The antibody covered a mixed surface on its target, a bacterial RelE/ParE family toxin from a type II toxin-antitoxin system. Helices rich in charged side chains bordered a small hydrophobic patch, with largely polar loops alongside.

Target sequence: MSNKQERVFHKGQSRIILFAINENSCPAEDFLENELSKAERAKIAAIIKRYAEFGKINNRKQFKKIEGEDFWEFKSFQIRIFCYFKTEGRVVLTHGCKKKDQKLRRAEIERMKRIKMEYEKEDEQ

Starting antibody Fv: VH: EVQLLESGGGLVQPGGSLRLSCAASGFDIDDYTMTWVRQAPGKGLEWVSSISLILGSKYYADSVKGRFTISRDNSKNTLYLQMNSLRAEDTAVYYCAKDDGRRSGLRALGLWGRGTLVTVSS VL: DIQMTQSPSSLSASVGDRVTITCRASQSVGRYLNWYQQKPGKAPKLLIYASSNLQSGVPSRFSGSGSGTDFTLTISSLQPEDFATYYCQQSGGIPYTFGQGTKLEIK

All structures and outcomes here were computed, and nothing was measured in a laboratory. Antibody residues carry HC (heavy chain) or LC (light chain), and unprefixed residues belong to the target. Numbering is sequential along each chain.

## Round 1: HC R103A and LC G92E

HC R103, in CDR-H3, only grazed N34, while the backbone of LC G92, in CDR-L3, hydrogen-bonded to R7. With both replaced, the antibody was predicted to bind far worse than the starting design. It could not be placed reliably on the target, so no contacts explained the loss.

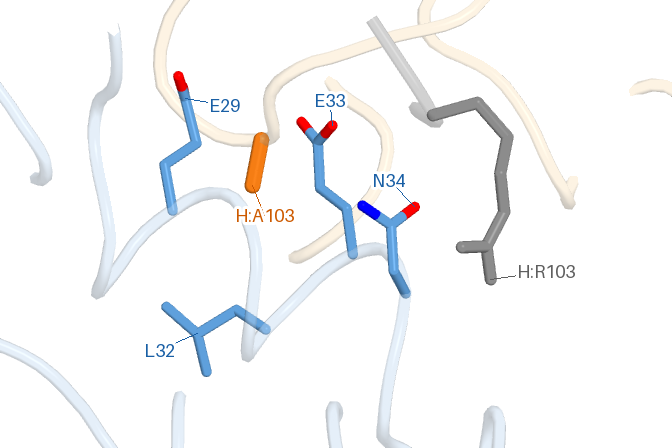
HC R103A overlaid on the earlier pose near E33 and N34, with the old side chain gray, the new one orange and target residues blue. Each close-up shows one of several predicted models, with close polar atoms joined by dashes; only those that persist from model to model count as bonds in the text.

## Round 2: HC L53Y/I54V

In CDR-H2, HC L53 rested against E33 and R41, and HC I54 against F9, L32 and E33. The modelled interface deteriorated sharply, leaving no dependable pose. Tyrosine may have crowded its neighbors, or the smaller valine may have underfilled the hydrophobic patch.

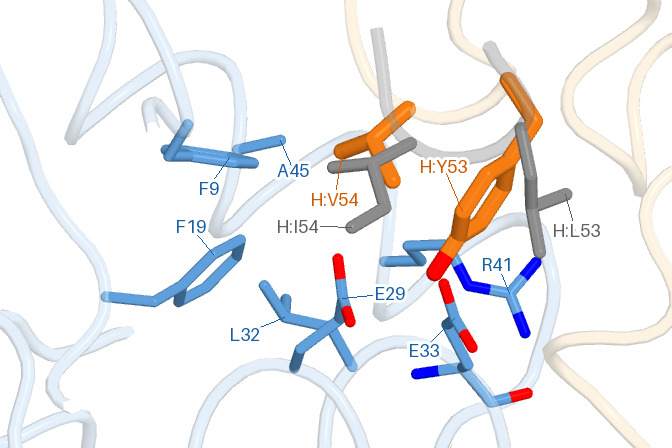
HC L53Y/I54V beside F9, L32, E33 and R41.

## Round 3: HC R107K and LC G93V

HC R107, in CDR-H3, formed salt bridges with E29 and E33 but also lay against the positive R7. LC G93, in CDR-L3, brushed Q5 and R7. Predicted affinity rose, and this became the best design so far.

The lysine kept the E33 bridge and the R7 contact, though not the E29 bridge. The valine packed against Q5, and LC Y32 gained contact with N24. The added light-chain packing may have helped, but neither substitution was tested alone.

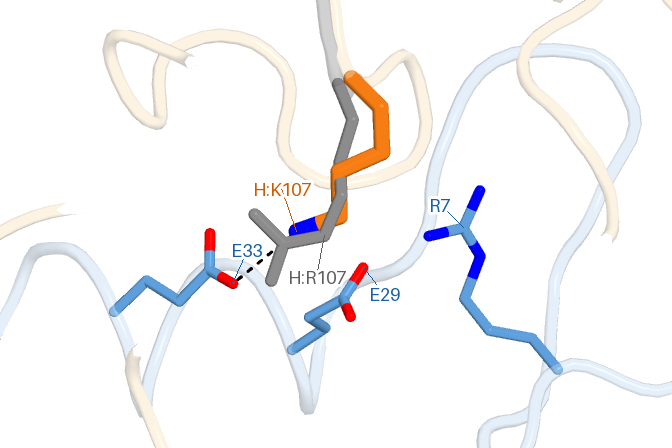
HC R107K among R7, E29 and E33.

## Round 4: HC L53H/S104R/G105W and LC Y32H

HC L53 contacted E33 and R41. In CDR-H3, HC S104 hydrogen-bonded to the C26 backbone and HC G105 had no steady partner. LC Y32, in CDR-L1, lay against I21, E23 and N24 and bonded to the backbone of N22 and S25.

Predicted affinity fell steeply, and no trustworthy pose emerged. Two much larger side chains in CDR-H3 may have been hard to accommodate, though any of the four changes could have contributed.

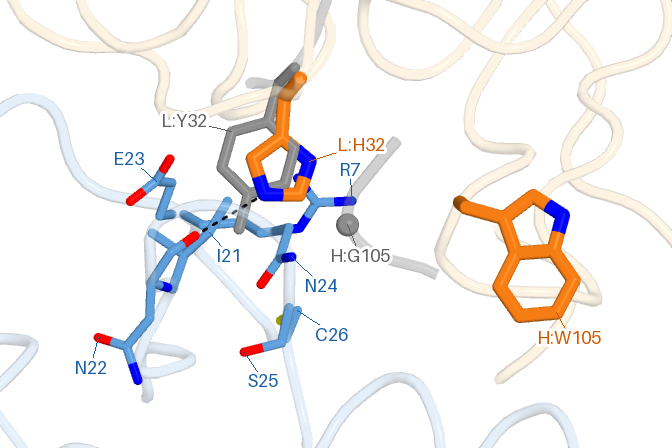
LC Y32H and HC G105W near R7 and the target loop from I21 to C26.

## Round 5: HC G101E and LC G92E

HC G101, in CDR-H3, lightly touched E33 and N34, and LC G92 had its backbone bond to R7. The pair was predicted to destabilize the complex severely, leaving the binding geometry uncertain. A glutamate near E33 could have been repelled. LC G92E had now appeared in two large losses, although never alone.

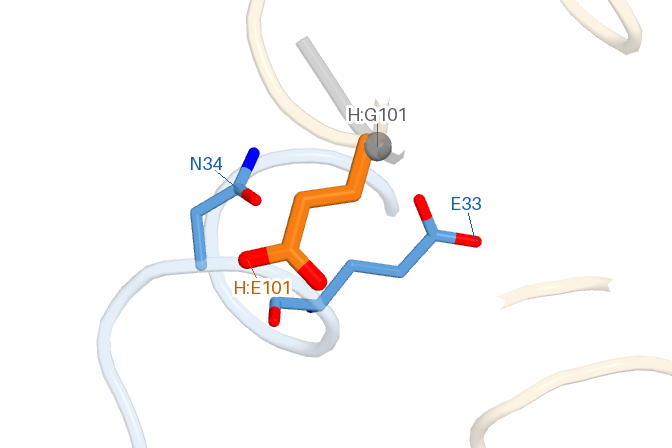
HC G101E overlaid on the earlier pose beside E33 and N34.

## Round 6: HC L55W/K107Y

HC L55, in CDR-H2, nestled among F9, H10, A45 and K49, while HC K107 touched R7 and paired with E33. The variant was predicted to bind far worse and had no reliable pose. Tryptophan may have been too large for the leucine's site, and tyrosine could not supply a salt bridge.

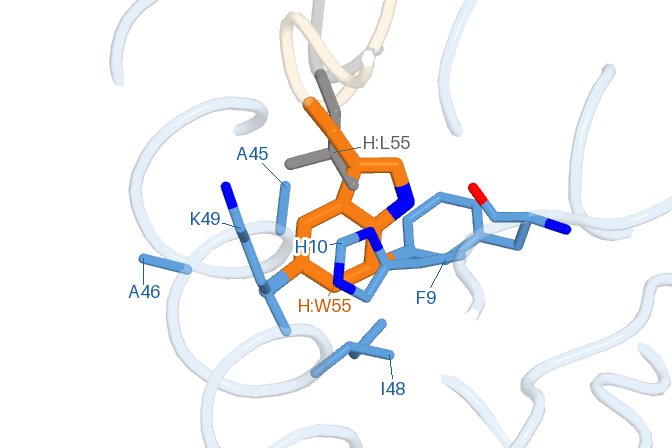
HC L55W among F9, H10, A45 and K49.

## Round 7: HC I54L/G101P/R103F and LC Y32K

HC I54 contacted F9, F19, L32 and E33. HC G101 skimmed E33 and N34, HC R103 skimmed target D30, and LC Y32 held the loop from I21 to S25. The modelled interface deteriorated greatly, and its new contacts could not be trusted. Altered hydrophobic shape, a backbone constrained by proline and loss of the tyrosine ring were all possible causes.

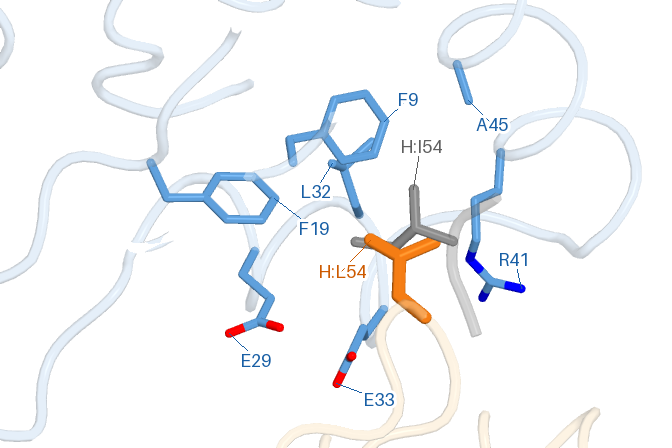
HC I54L beside F9, F19, L32 and E33.

## Round 8: HC D28L/L53R/L106F and LC G30L

HC D28, in CDR-H1, formed a salt bridge with K38, and HC L53 leaned on E33 and R41. HC L106, in CDR-H3, had no consistent contact, while LC G30, in CDR-L1, just reached E23. Predicted affinity fell.

HC L28 lost the bridge, and HC R53 bonded to the E33 backbone but brought positive charge near R41. HC F106 grazed N24. LC L30 packed against I21, N22, E23 and E122, while its neighbors' contacts rearranged. Poorer charge pairing on the heavy chain may have outweighed that new packing.

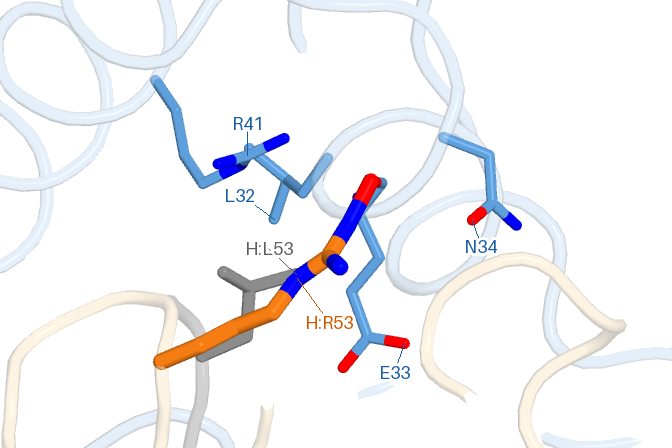
HC L53R near E33 and R41.

## Round 9: HC I54R/L106I

HC I54 occupied the patch around F9, F19 and L32, whereas HC L106 had no steady partner. This variant was predicted to bind far worse.

The pose shifted. HC R54 left the patch, hydrogen-bonded to E33 and lay against the like-charged R41. HC D30 and HC D31 lost their salt bridges to K38, and HC I106 remained unengaged. The cost of burying a charge among hydrophobic residues plausibly drove the rearrangement.

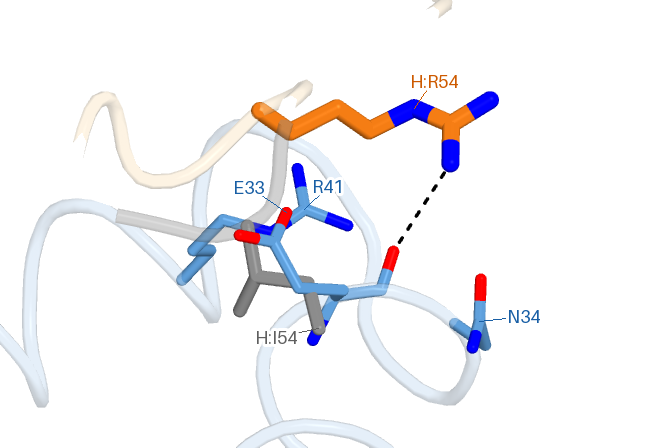
HC I54R near E33, N34 and R41, with the earlier binder overlaid on the variant's pose.

## Round 10: HC D31G and LC G30R

HC D31, in CDR-H1, paired with K38, and LC G30 made only glancing contact with E23. The substitutions were predicted to stabilize the complex and joined those of round 3 in the best design so far.

HC G31 had no steady contact, but HC D30 still bridged to K38. LC R30 lay along I21, N22 and E23, hydrogen-bonded to the I21 backbone and formed a salt bridge with E122. Its long stem and charged tip probably more than repaid the lost heavy-chain bridge.

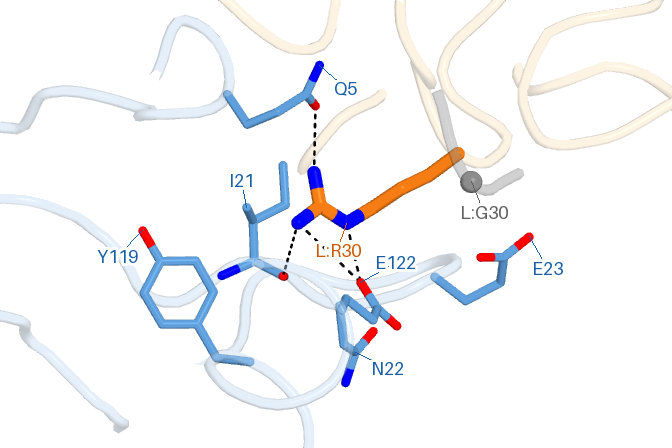
LC G30R beside I21, N22, E23 and E122.

## Round 11: HC S104G/K107R and LC R30N/G92L

HC S104 now hydrogen-bonded to target D30, HC K107 paired with E33, LC R30 paired with E122, and LC G92 bonded to R7. Predicted affinity was essentially unchanged, and the substitutions were not kept.

HC G104 and LC N30 made only faint contacts. HC R107 bridged to both E29 and E33, while LC L92 kept the backbone bond and added packing against Q5 and I21. Gains and losses may have cancelled. LC position 92 evidently had room for a side chain, so size alone was unlikely to explain rounds 1 and 5.

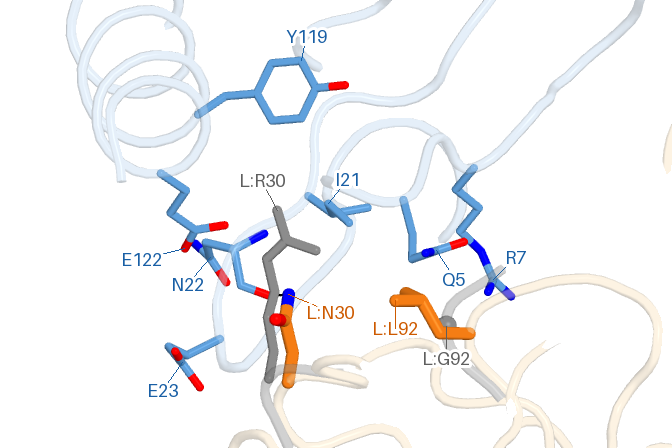
LC R30N/G92L near Q5, R7, I21 and E122.

## Round 12: HC D30Y and LC R30H

Both original residues formed salt bridges, HC D30 in CDR-H1 with K38 and LC R30 with E122. The modelled interface deteriorated.

The tyrosine scarcely reached K38, and the histidine touched I21 and offered E122 a hydrogen bond. HC R102 also lost its bonds to E33 and N34. Giving up two charge pairs was the likely cost.

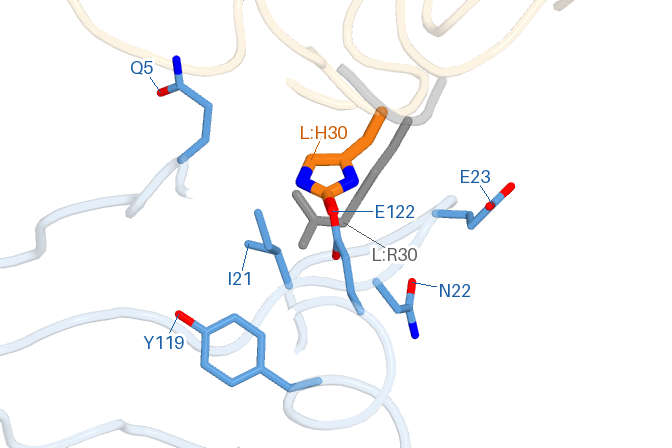
LC R30H beside I21 and E122.

## Round 13: HC I54G/S104F

HC I54 sat against F9, L32 and E33, and HC S104 bonded to target D30. Predicted affinity dropped sharply, with no credible pose. Glycine presumably left the hydrophobic patch uncovered, while phenylalanine may have fitted poorly in the serine's polar surroundings.

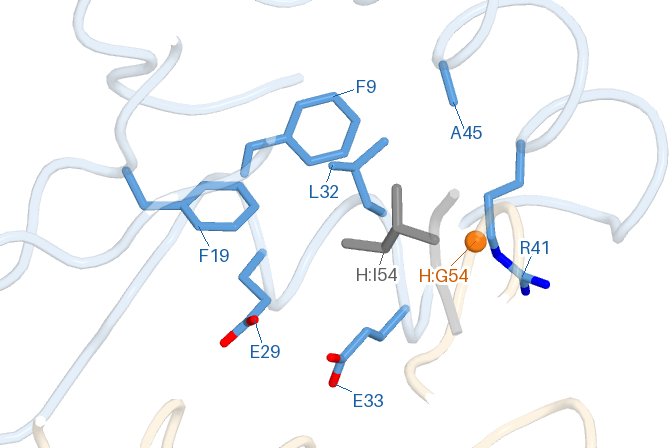
HC I54G near F9, L32 and E33.

## Round 14: HC I54D and LC S91W

HC I54 covered the same patch, and LC S91, in CDR-L3, bonded to R7 through its backbone. The changes were predicted to destabilize the complex greatly, and the antibody's placement became uncertain. Aspartate would put a negative charge beside hydrophobic residues and E33, and tryptophan may have displaced CDR-L3.

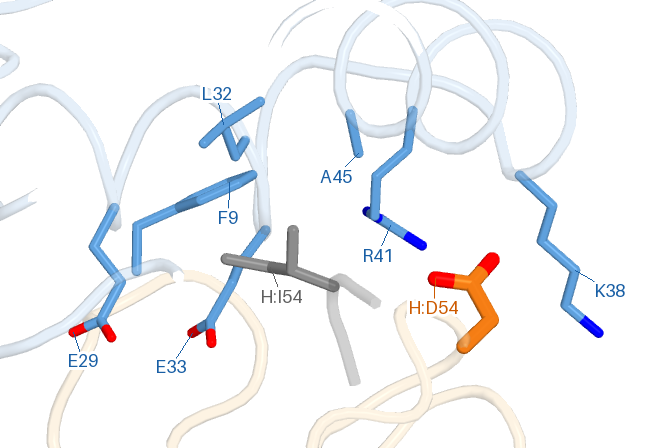
HC I54D overlaid on the earlier pose near F9, L32 and E33.

## Round 15: HC T33S/R103K/S104G and LC G92L

HC T33, in CDR-H1, had no lasting contact. HC R103 brushed target D30, HC S104 hydrogen-bonded to it, and LC G92 bonded to R7. The variant was predicted to bind better than the best design so far, and all four substitutions were kept.

HC S33 grazed E33, and HC K103 grazed target D30 and N34. HC G104 bonded to target D30 through its backbone, and LC L92 preserved the R7 bond. HC G101 gained a backbone bond to N34, and LC R31 a bond to N24. HC R102 lost its bonds to E33 and N34 but no longer sat near the positive R41.

A resettled CDR-H3 may explain the gain. No single substitution could be credited, particularly as HC S104G and LC G92L had also appeared in the neutral round 11.

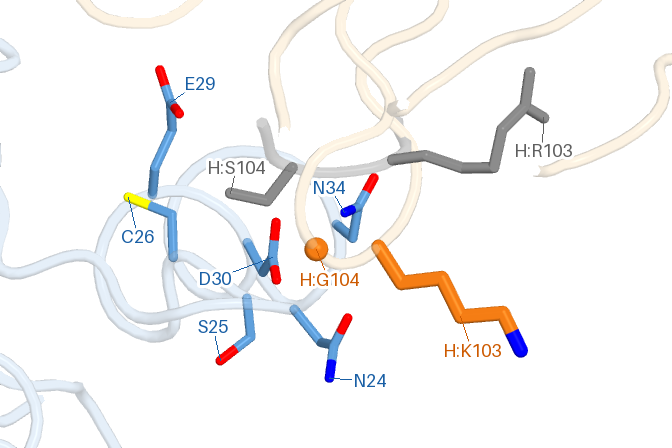
HC R103K/S104G near target C26, D30 and N34.

## The resulting design

The round 15 design was the best overall and was predicted to bind far better than the start. It carried HC D31G/T33S/R103K/S104G/R107K and LC G30R/G92L/G93V.

Final sequence: VH: EVQLLESGGGLVQPGGSLRLSCAASGFDIDGYSMTWVRQAPGKGLEWVSSISLILGSKYYADSVKGRFTISRDNSKNTLYLQMNSLRAEDTAVYYCAKDDGRKGGLKALGLWGRGTLVTVSS VL: DIQMTQSPSSLSASVGDRVTITCRASQSVRRYLNWYQQKPGKAPKLLIYASSNLQSGVPSRFSGSGSGTDFTLTISSLQPEDFATYYCQQSLVIPYTFGQGTKLEIK

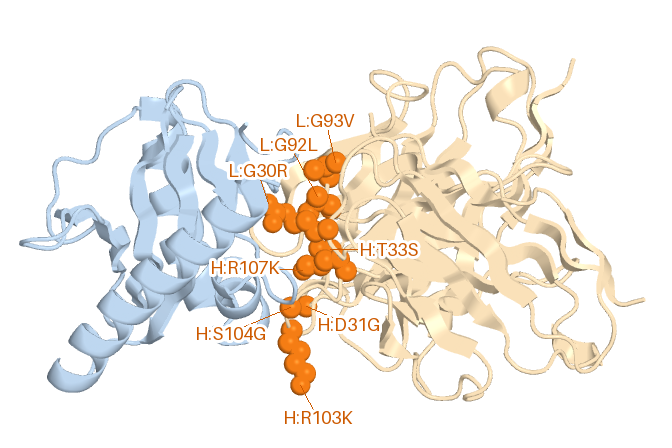
The whole final complex, with the target pale blue, the binder pale orange and side chains that differ from the start as orange spheres.

The predictions favored an aliphatic core of HC L53, HC I54 and HC L55 over the region around F9, L32 and A45. Complementary charges surrounded it: acidic HC D30 for K38, a basic residue at HC 107 for E29 and E33, and LC R30 for E122. They also favored glycines at HC 101 and HC 104, whose backbones reached N34 and target D30. On the light chain, the preferred design held R7 with LC Y32 and the backbones of LC S91 and LC L92, and set a small hydrophobic side chain, LC V93, against Q5.

The predictions argued against replacing HC I54, since all five replacements accompanied large losses. They also disfavored variants with bulky residues at HC 53, HC 55 or HC 104, glutamate at LC 92, a replaced LC Y32, or the joint loss of the HC D30 and LC R30 salt bridges. Because every round combined substitutions, these preferences remained inferences, with the most consistent support for keeping the hydrophobic CDR-H2 contacts intact.